Side-chain replacements in a nanobody against inosine/xanthosine triphosphatase

The target was inosine/xanthosine triphosphatase from the Patescibacteria group, possibly a single domain of it: MEKLIIALGTTYKQKIDFLKEVLNEIGVKAKIIPVKVESGVSSQPLISKETKQGSINRAKKALENIEDADCGIGIEIGYQKNNEGKYEMLCWTTIIDKKDIQISAKSHQFLLPVFHQDILKENKYLGDYVREYLKTSNDKIIQEIGIIIRDRKPFITNALHNALIRYLKKEEF

The starting nanobody, numbered sequentially along its chain, was: EVQLVESGGGVVQPGGSLRLSCVASRINIKDISMAWYRQTPGNQRDWLATIMKGGSAYYADSVKGRFTVSRDNAKNTVYLQMNSLRPEDTALYYCRDRLYSYWGQGTLVTVSS

This is the structural model for those sequences.
């Protein structure tokens, strides 16, 4: 069985590990080649379309840099306003290959607590405040909220899973 | 700003050959992958071939073995050599930069039986 060669448009260890985990869960053997690339969008996108474009840019740039890769993958975390004007966290993942296949899939959305809403409304970088939030309470549910937002694992793995299934079995869709 | 200009289209008999050119300006193709597409009226653009910046080429099944994509980085130009042309190859042919997604305006190929 031929091993899939993936150019991943980030060198961030947590994102590499999440991709490995998803590939293992779906039973796919792959070689992951991390590539440092820029998203070409805000470091903290506040609309879904910009977040998606960041994932597309990362996937394209990764694939351009790794001649032997079968596909490029881009992961982008961002935010969007819901119908009530409140920010939600989500993730976009894009997979692109050399034969003009481009698959973009998003994760579920997560309504941000007031603490994080205020940070985004002030145009501050949310990542600078994730530890501070965890210090506000010893409550187990508040700790769970803080960990979800800090690590972003459910969003990244959900978007990766959605994109990989569609890419690997594109004939079913 | 960025401009891709296709040329080399024309009328040819079935079984004949044409060579299309795509000249880029204000973008350096040596650093990017380029692709060729074609479009018939009322249909979406069909992907035909990709040429990577390192020179590796990939083809749609419908043209594999008949079409060859190549590049000349010194002339900032991508080529599509089309052999064994068939009436169903009649279309408007476009080149595209795959990184920034600029399109040319197209060049018409007519294969008349």
């Amino acid at each position: 069985m031929e091993k899939l060669i993936i150019a991943l448009g980030t060198t961030y260890k947590q994102k590499i590990d999440f991709l490995k985990e998803v590939l293992n869960e779906i039973g796919v053997k792959a070689k992951i080649i991390p590539v440092k690339v820029e998203s070409g969008v805000s470091s903290q996108p506040l609309i879904s379309k910009e977040t998606k474009q960041g994932s597309i840019n990362r996937a394209k740039k990764a694939l351009e840099n790794i001649e032997d890769a079968d596909c490029g993958i881009g992961i982008e975390i961002g935010y969007q306003k819901n119908n009530e004007g409140k920010y939600e966290m989500l993730c976009w993942t894009t997979i692109i290959d050399k034969k003009d296949i481009q698959i973009s899939a998003k994760s579920h959305q997560f309504l941000l607590p007031v603490f994080h809403q205020d940070i985004l409304k002030e145009n501050k970088y949310l990542g600078d405040y994730v530890r501070e939030y965890l210090k506000t309470s010893n409550d187990k549910i508040i700790q769970e909220i803080g960990i979800i937002i800090r690590d972003r694992k459910p969003f990244i793995t959900n978007a990766l899973h959605n994109a990989l299934i569609r890419y690997l079995k594109k004939e079913e869709f | 700003e960025v401009q891709l200009v296709e040329s080399g289209g024309g009328v040819v008999q079935p079984g004949g050959s044409l060579r299309l050119s795509c000249v880029a300006s204000r973008i350096n193709i040596k650093d990017i992958s380029m692709a060729w597409y074609r479009q018939t009226p009322g249909n979406q653009r069909d992907w035909l071939a990709t040429i990577m910046k390192g020179g590796s080429a990939y083809y749609a099944d419908s043209v594999k073995g008949r079409f060859t994509v190549s590049r000349d980085n010194a002339k900032n130009t991508v080529y599509l050599q089309m052999n064994s042309l068939r009436p169903e190859d009649t279309a408007l042919y476009y080149c595209r930069d795959r990184l920034y997604s600029y399109w040319g305006q197209g060049t018409l190929v007519t294969v008349s039986s």

All structures and binding changes described here were computed predictions, not measurements.

The first step made the binder replacements D31G/Y58E/S101V. D31 had grazed target E64, Y58 had lain against target K98 and hydrogen-bonded to it, and S101 had hydrogen-bonded to target K60. The prediction was a large impairment relative to the starting baseline. No reliable pose emerged, so no single replacement could be blamed.

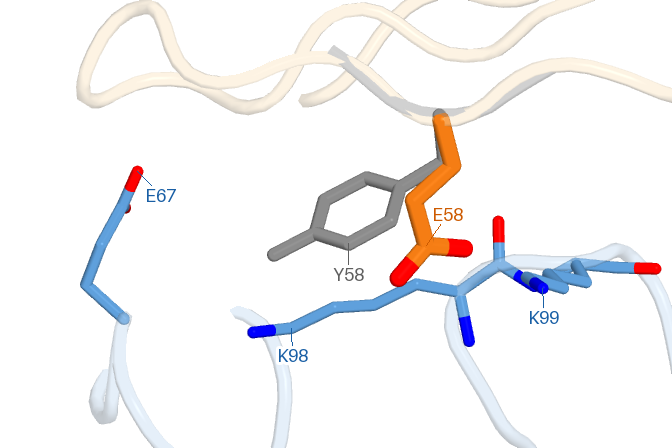
Y58E overlaid on the baseline pose near target E67, K98 and K99, with the old side chain gray, the new one orange and target residues blue. Here and below, any dashes link polar atoms that lie close in one sampled model; the discussion ignores those that don't recur across predictions.

Next came M52E/K53D/S56N. M52 had rested against target K98, K53 had brushed target E64 and N65, and S56 had hydrogen-bonded to target E67. Together they sharply reduced predicted binding. The pose was uncertain, but the added acids may have been repelled by the target's glutamates.

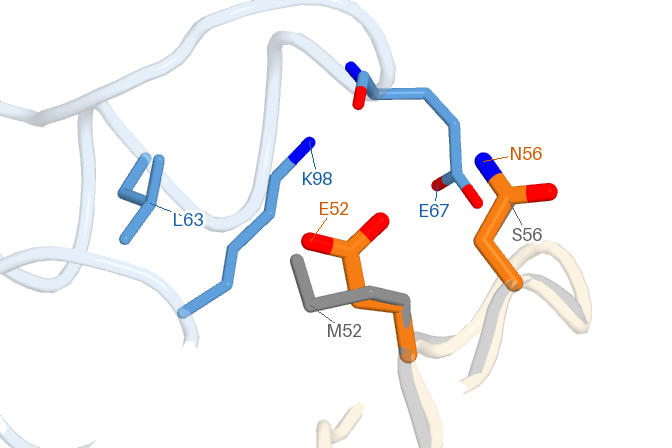
M52E and S56N overlaid on the baseline pose near target L63, E67 and K98.

S33N/T50S/L99I altered residues that had, respectively, hydrogen-bonded to target E64, hydrogen-bonded to the target K98 backbone and leaned on target K60. This binder was predicted to stick far worse than the baseline. It could not be placed confidently, suggesting that at least one site was sensitive to modest changes of shape.

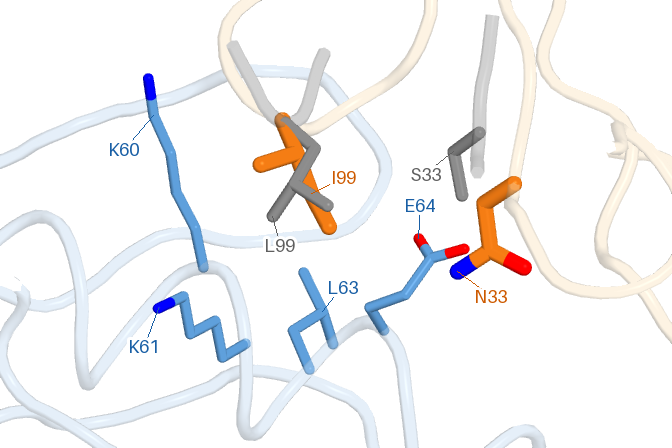
S33N and L99I with target K60, K61, L63 and E64.

Y58W enlarged the binder ring that had contacted and hydrogen-bonded to target K98. Predicted binding was weakened relative to the baseline. Tryptophan kept the packing but lost the hydrogen bond, and a new bond from the binder's G55 backbone to target E67 apparently did not compensate.

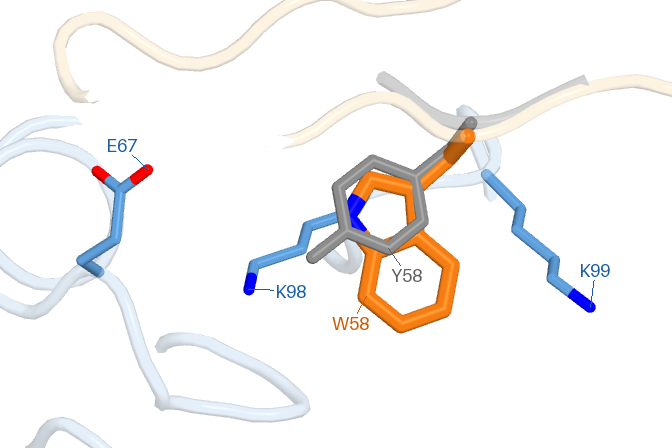
Y58W with target E67, K98 and K99.

S33R/G54Y/Y58Q replaced the serine bonded to target E64, a glycine skimming target E67 and the tyrosine on target K98. This rendered the modelled binder much less sticky. With no dependable pose, crowding by the larger residues could not be distinguished from loss of the original ring.

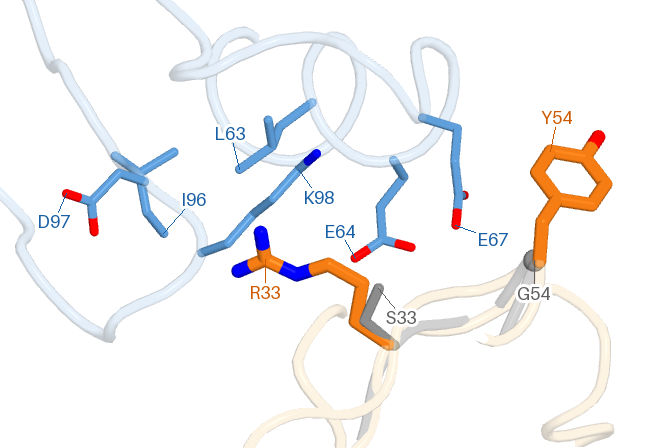
S33R and G54Y overlaid on the baseline pose near target E64, E67 and K98.

The next step was I32W/G54F/L99M. I32 and G54 had made only glancing contact with target E64 and E67, respectively, while L99 had lain against target K60. Predicted affinity increased, and this design became the baseline. W32 now packed against target E64 and F54 against target E67, while M99 spanned target K60 and K61 and hydrogen-bonded to K60 through its backbone. Covering the carbon stems of these charged residues probably helped, although the gain belonged to the trio as a whole.

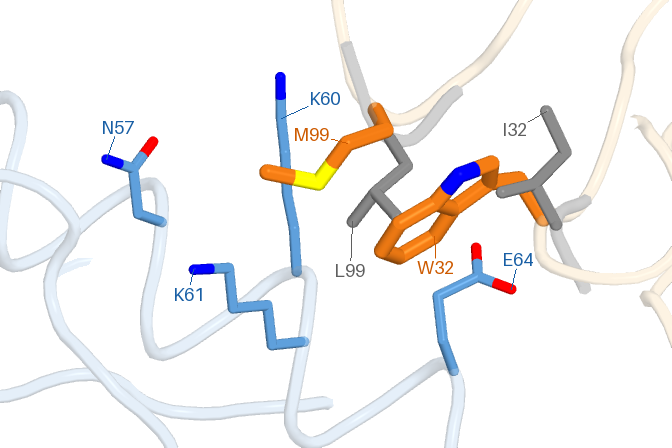
L99M and I32W with target N57, K60, K61 and E64.

M52Q/F54S/M99Y exchanged the side chains covering target K98, E67 and the K60 and K61 pair. A severe impairment was predicted. No trustworthy pose resulted, though trading two nonpolar groups for polar ones may have cost useful packing.

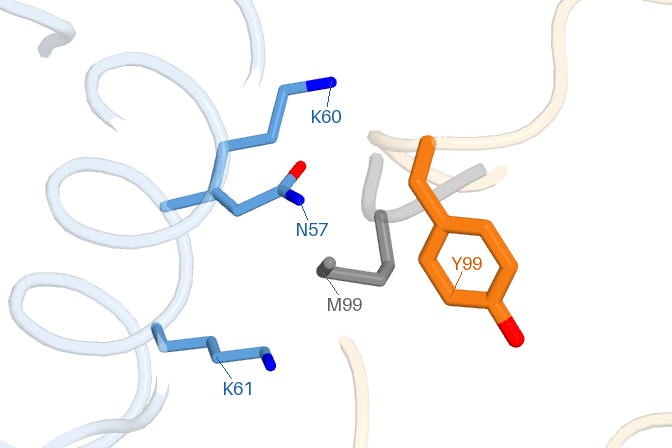
M99Y overlaid on the baseline pose near target N57, K60 and K61.

M52Q was then made alone, at the methionine lying against target K98. Its effect was to cut predicted binding steeply, again leaving the pose unresolved. Since glutamine is similar in length, the site probably depended on methionine's nonpolar character.

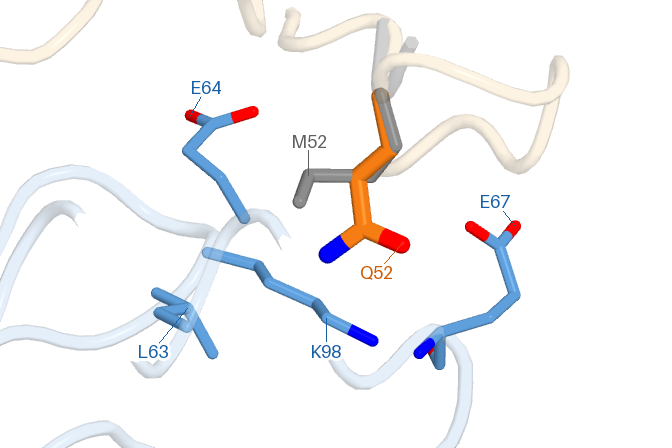
M52Q overlaid on the baseline pose near target L63, E64, E67 and K98.

S33A/M52E/R98L changed the serine bonded to target E64, the methionine on target K98 and the arginine bonded to the target D97 backbone. The resulting binder was expected to hold far less well than the baseline. Its placement was uncertain, but losing the methionine might alone have sufficed.

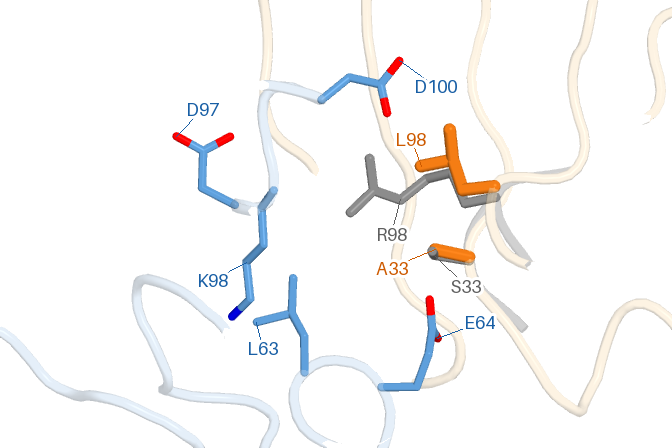
R98L and S33A overlaid on the baseline pose near target E64, D97 and K98.

K53L/R96G/R98K altered three basic binder residues. In the baseline, K53 had lightly touched target E64 and N65, R96 had grazed target D100, and R98 had bonded to the target D97 backbone. Computed binding was greatly weakened. No clear pose emerged, though removing positive charge beside an acidic surface was a plausible cause.

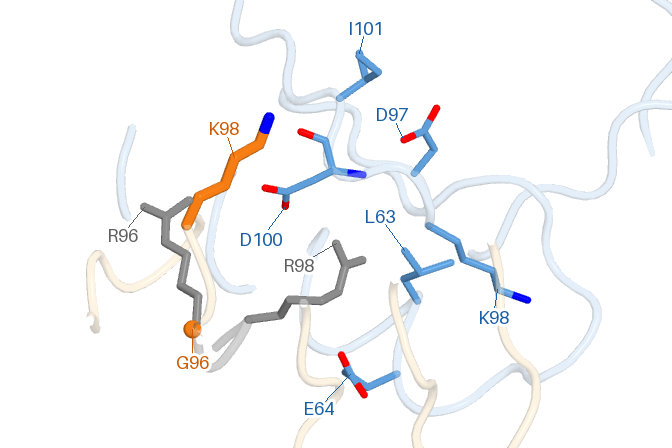
R98K and R96G overlaid on the baseline pose near target E64, D97 and D100.

W32G/Y58R/R98H replaced residues that had engaged target E64, K98 and D97, respectively. This left the binder far less adherent in the prediction. It had no reliable pose, perhaps because two aromatic contacts were removed and a positive charge was introduced near the target lysine.

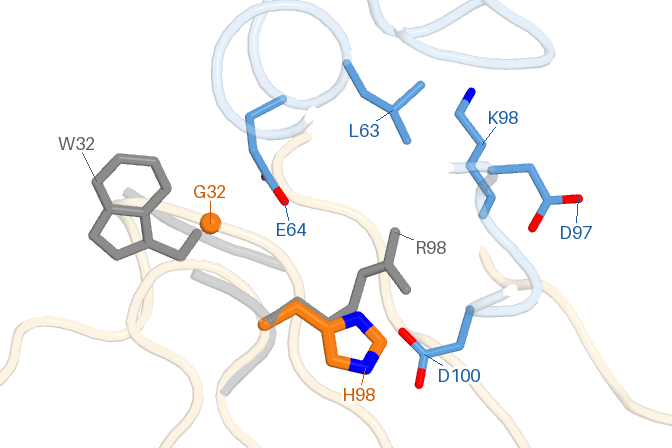
R98H and W32G overlaid on the baseline pose near target E64, D97 and K98.

A57T changed a binder CDR2 residue that had no persistent contact with the target. Predicted affinity decreased. Threonine made no lasting contact either, but binder W32 lost its packing against target E64. The contacts did not explain this indirect effect.

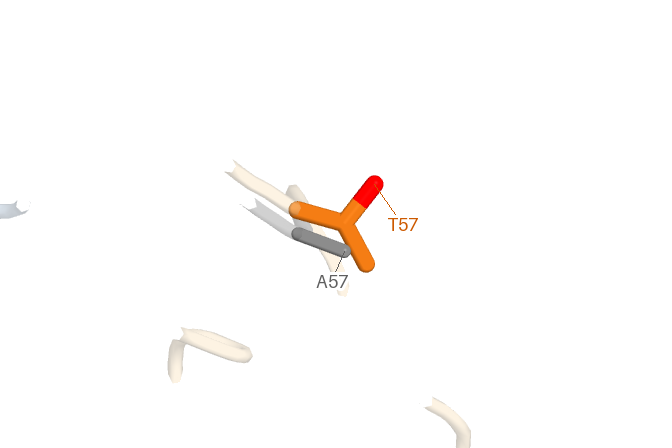
A57T, with no target residue close enough to be drawn.

Y58F removed only the hydroxyl from the tyrosine that lay against and hydrogen-bonded to target K98. The prediction was a large impairment. The ring still packed there, but the hydrogen bond was gone. The hydroxyl probably mattered in this setting, and tryptophan's broader ring may have cushioned the same loss earlier.

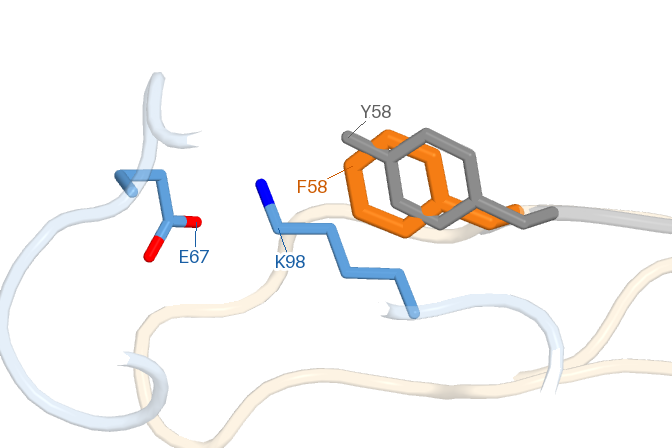
Y58F with target E67 and K98.

T50L/S56G/Y58K replaced three hydroxyl-bearing CDR2 residues. T50 and Y58 had hydrogen-bonded to target K98, and S56 to target E67. The combination greatly reduced predicted binding. The pose was undetermined, but lost hydrogen bonds and repulsion between lysines were both possible reasons.

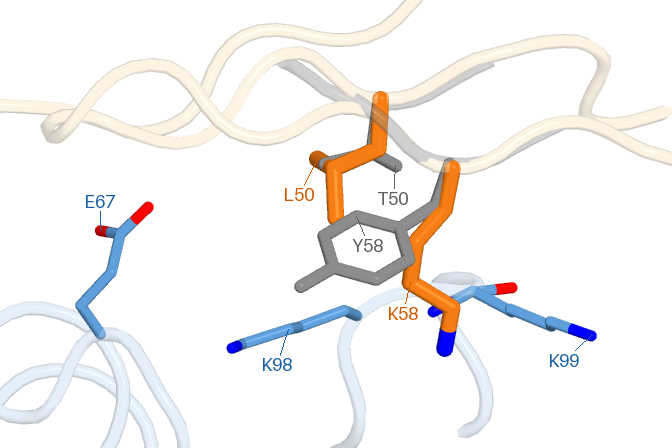
Y58K and T50L overlaid on the baseline pose near target E67, K98 and K99.

S101D changed the CDR3 serine that had hydrogen-bonded to target K60. This binder was predicted to stick far better than the baseline and took its place. D101 formed a salt bridge with K60, the likely source of the gain, and may also have offset the positive charge of binder R96, now close to that lysine. Binder T50 gained packing against target K98, and binder R98 bonded to the target K99 backbone. Binder Y58 lost its hydrogen bond to target K98, so that bond was evidently not always required.

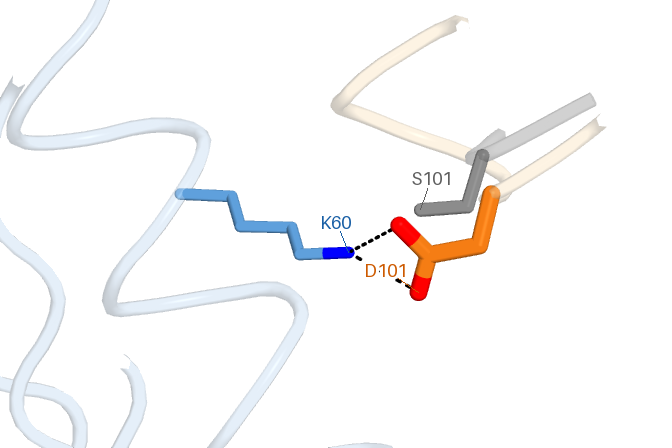
S101D with target K60.

F54I put a branched aliphatic side chain in place of the ring resting on target E67. Predicted binding was weaker than in the new baseline. Isoleucine still contacted E67, but the flat ring had perhaps covered it more effectively.

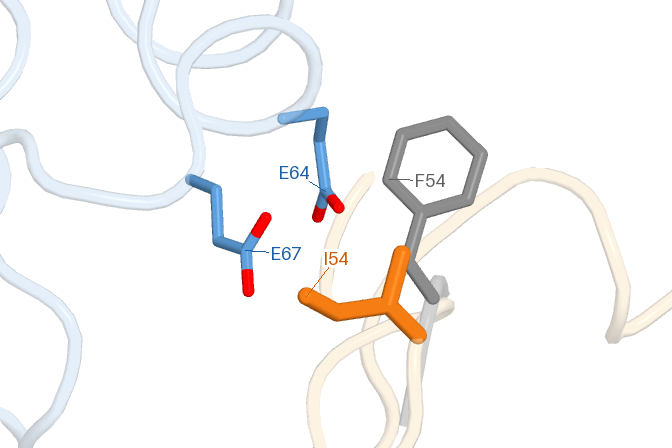
F54I with target E64 and E67.

D101T replaced the aspartate paired with target K60. It made the modelled binder much less sticky. Threonine found no steady partner, and binder T50 and R98 lost packing against target K98, although binder Y58 regained its hydrogen bond. As both serine and threonine fared far worse than aspartate, the charge probably made the difference.

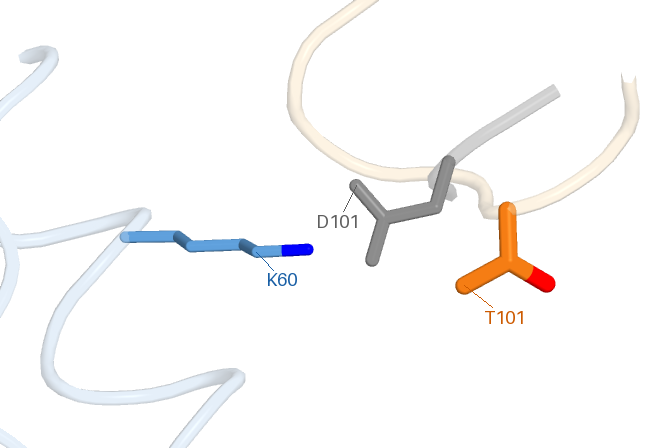
D101T with target K60.

S33R lengthened the CDR1 residue that had hydrogen-bonded to target E64 through both backbone and side chain. Predicted affinity fell sharply. Arginine kept the backbone bond and added packing and a salt bridge with E64, while binder S56, Y58 and R98 gained polar contacts. However, binder T50 lost its packing against target K98, and binder R98 its bond to the target D97 backbone. The bulkier residue may have shifted the interface at a cost that the new contacts could not repay.

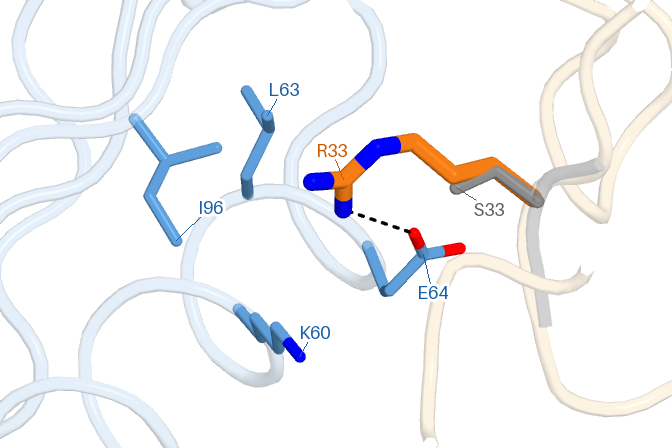
S33R with target K60, L63, E64 and I96.

The best design overall carried I32W/G54F/L99M/S101D and was predicted, with a confident interface, to bind far better than the start: EVQLVESGGGVVQPGGSLRLSCVASRINIKDWSMAWYRQTPGNQRDWLATIMKFGSAYYADSVKGRFTVSRDNAKNTVYLQMNSLRPEDTALYYCRDRMYDYWGQGTLVTVSS

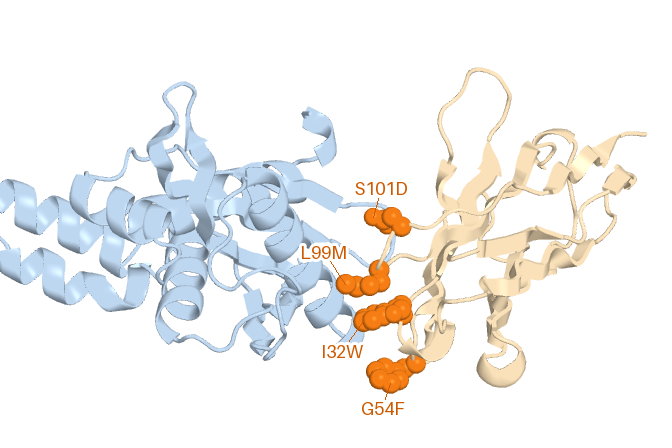
The final complex, with the target pale blue, the binder pale orange and the side chains of I32W/G54F/L99M/S101D as orange spheres.

The predictions favored a binder that treated this target's lysines and glutamates both as charges and as surfaces to cover. The clearest preferences in the binder were aspartate at 101 opposite target K60, methionine at 52 against target E64 and K98, and tyrosine at 58 on target K98. Phenylalanine at 54 suited target E67 better than isoleucine, and a small serine at 33 suited target E64 better than arginine. Binder W32 and M99 added packing, although their benefit was never isolated. Binder T50 and R98 held the backbone of the target loop from D97 to K99, while framework Y37 and W47, never varied, lay against target D100.

The predictions disfavored polar replacements at binder position 52, other residues at 58, loss of the charge at 101 and threonine at 57. They also cautioned against judging a replacement by its new contacts alone, since a salt bridge accompanied a large gain at 101 and a large loss at 33.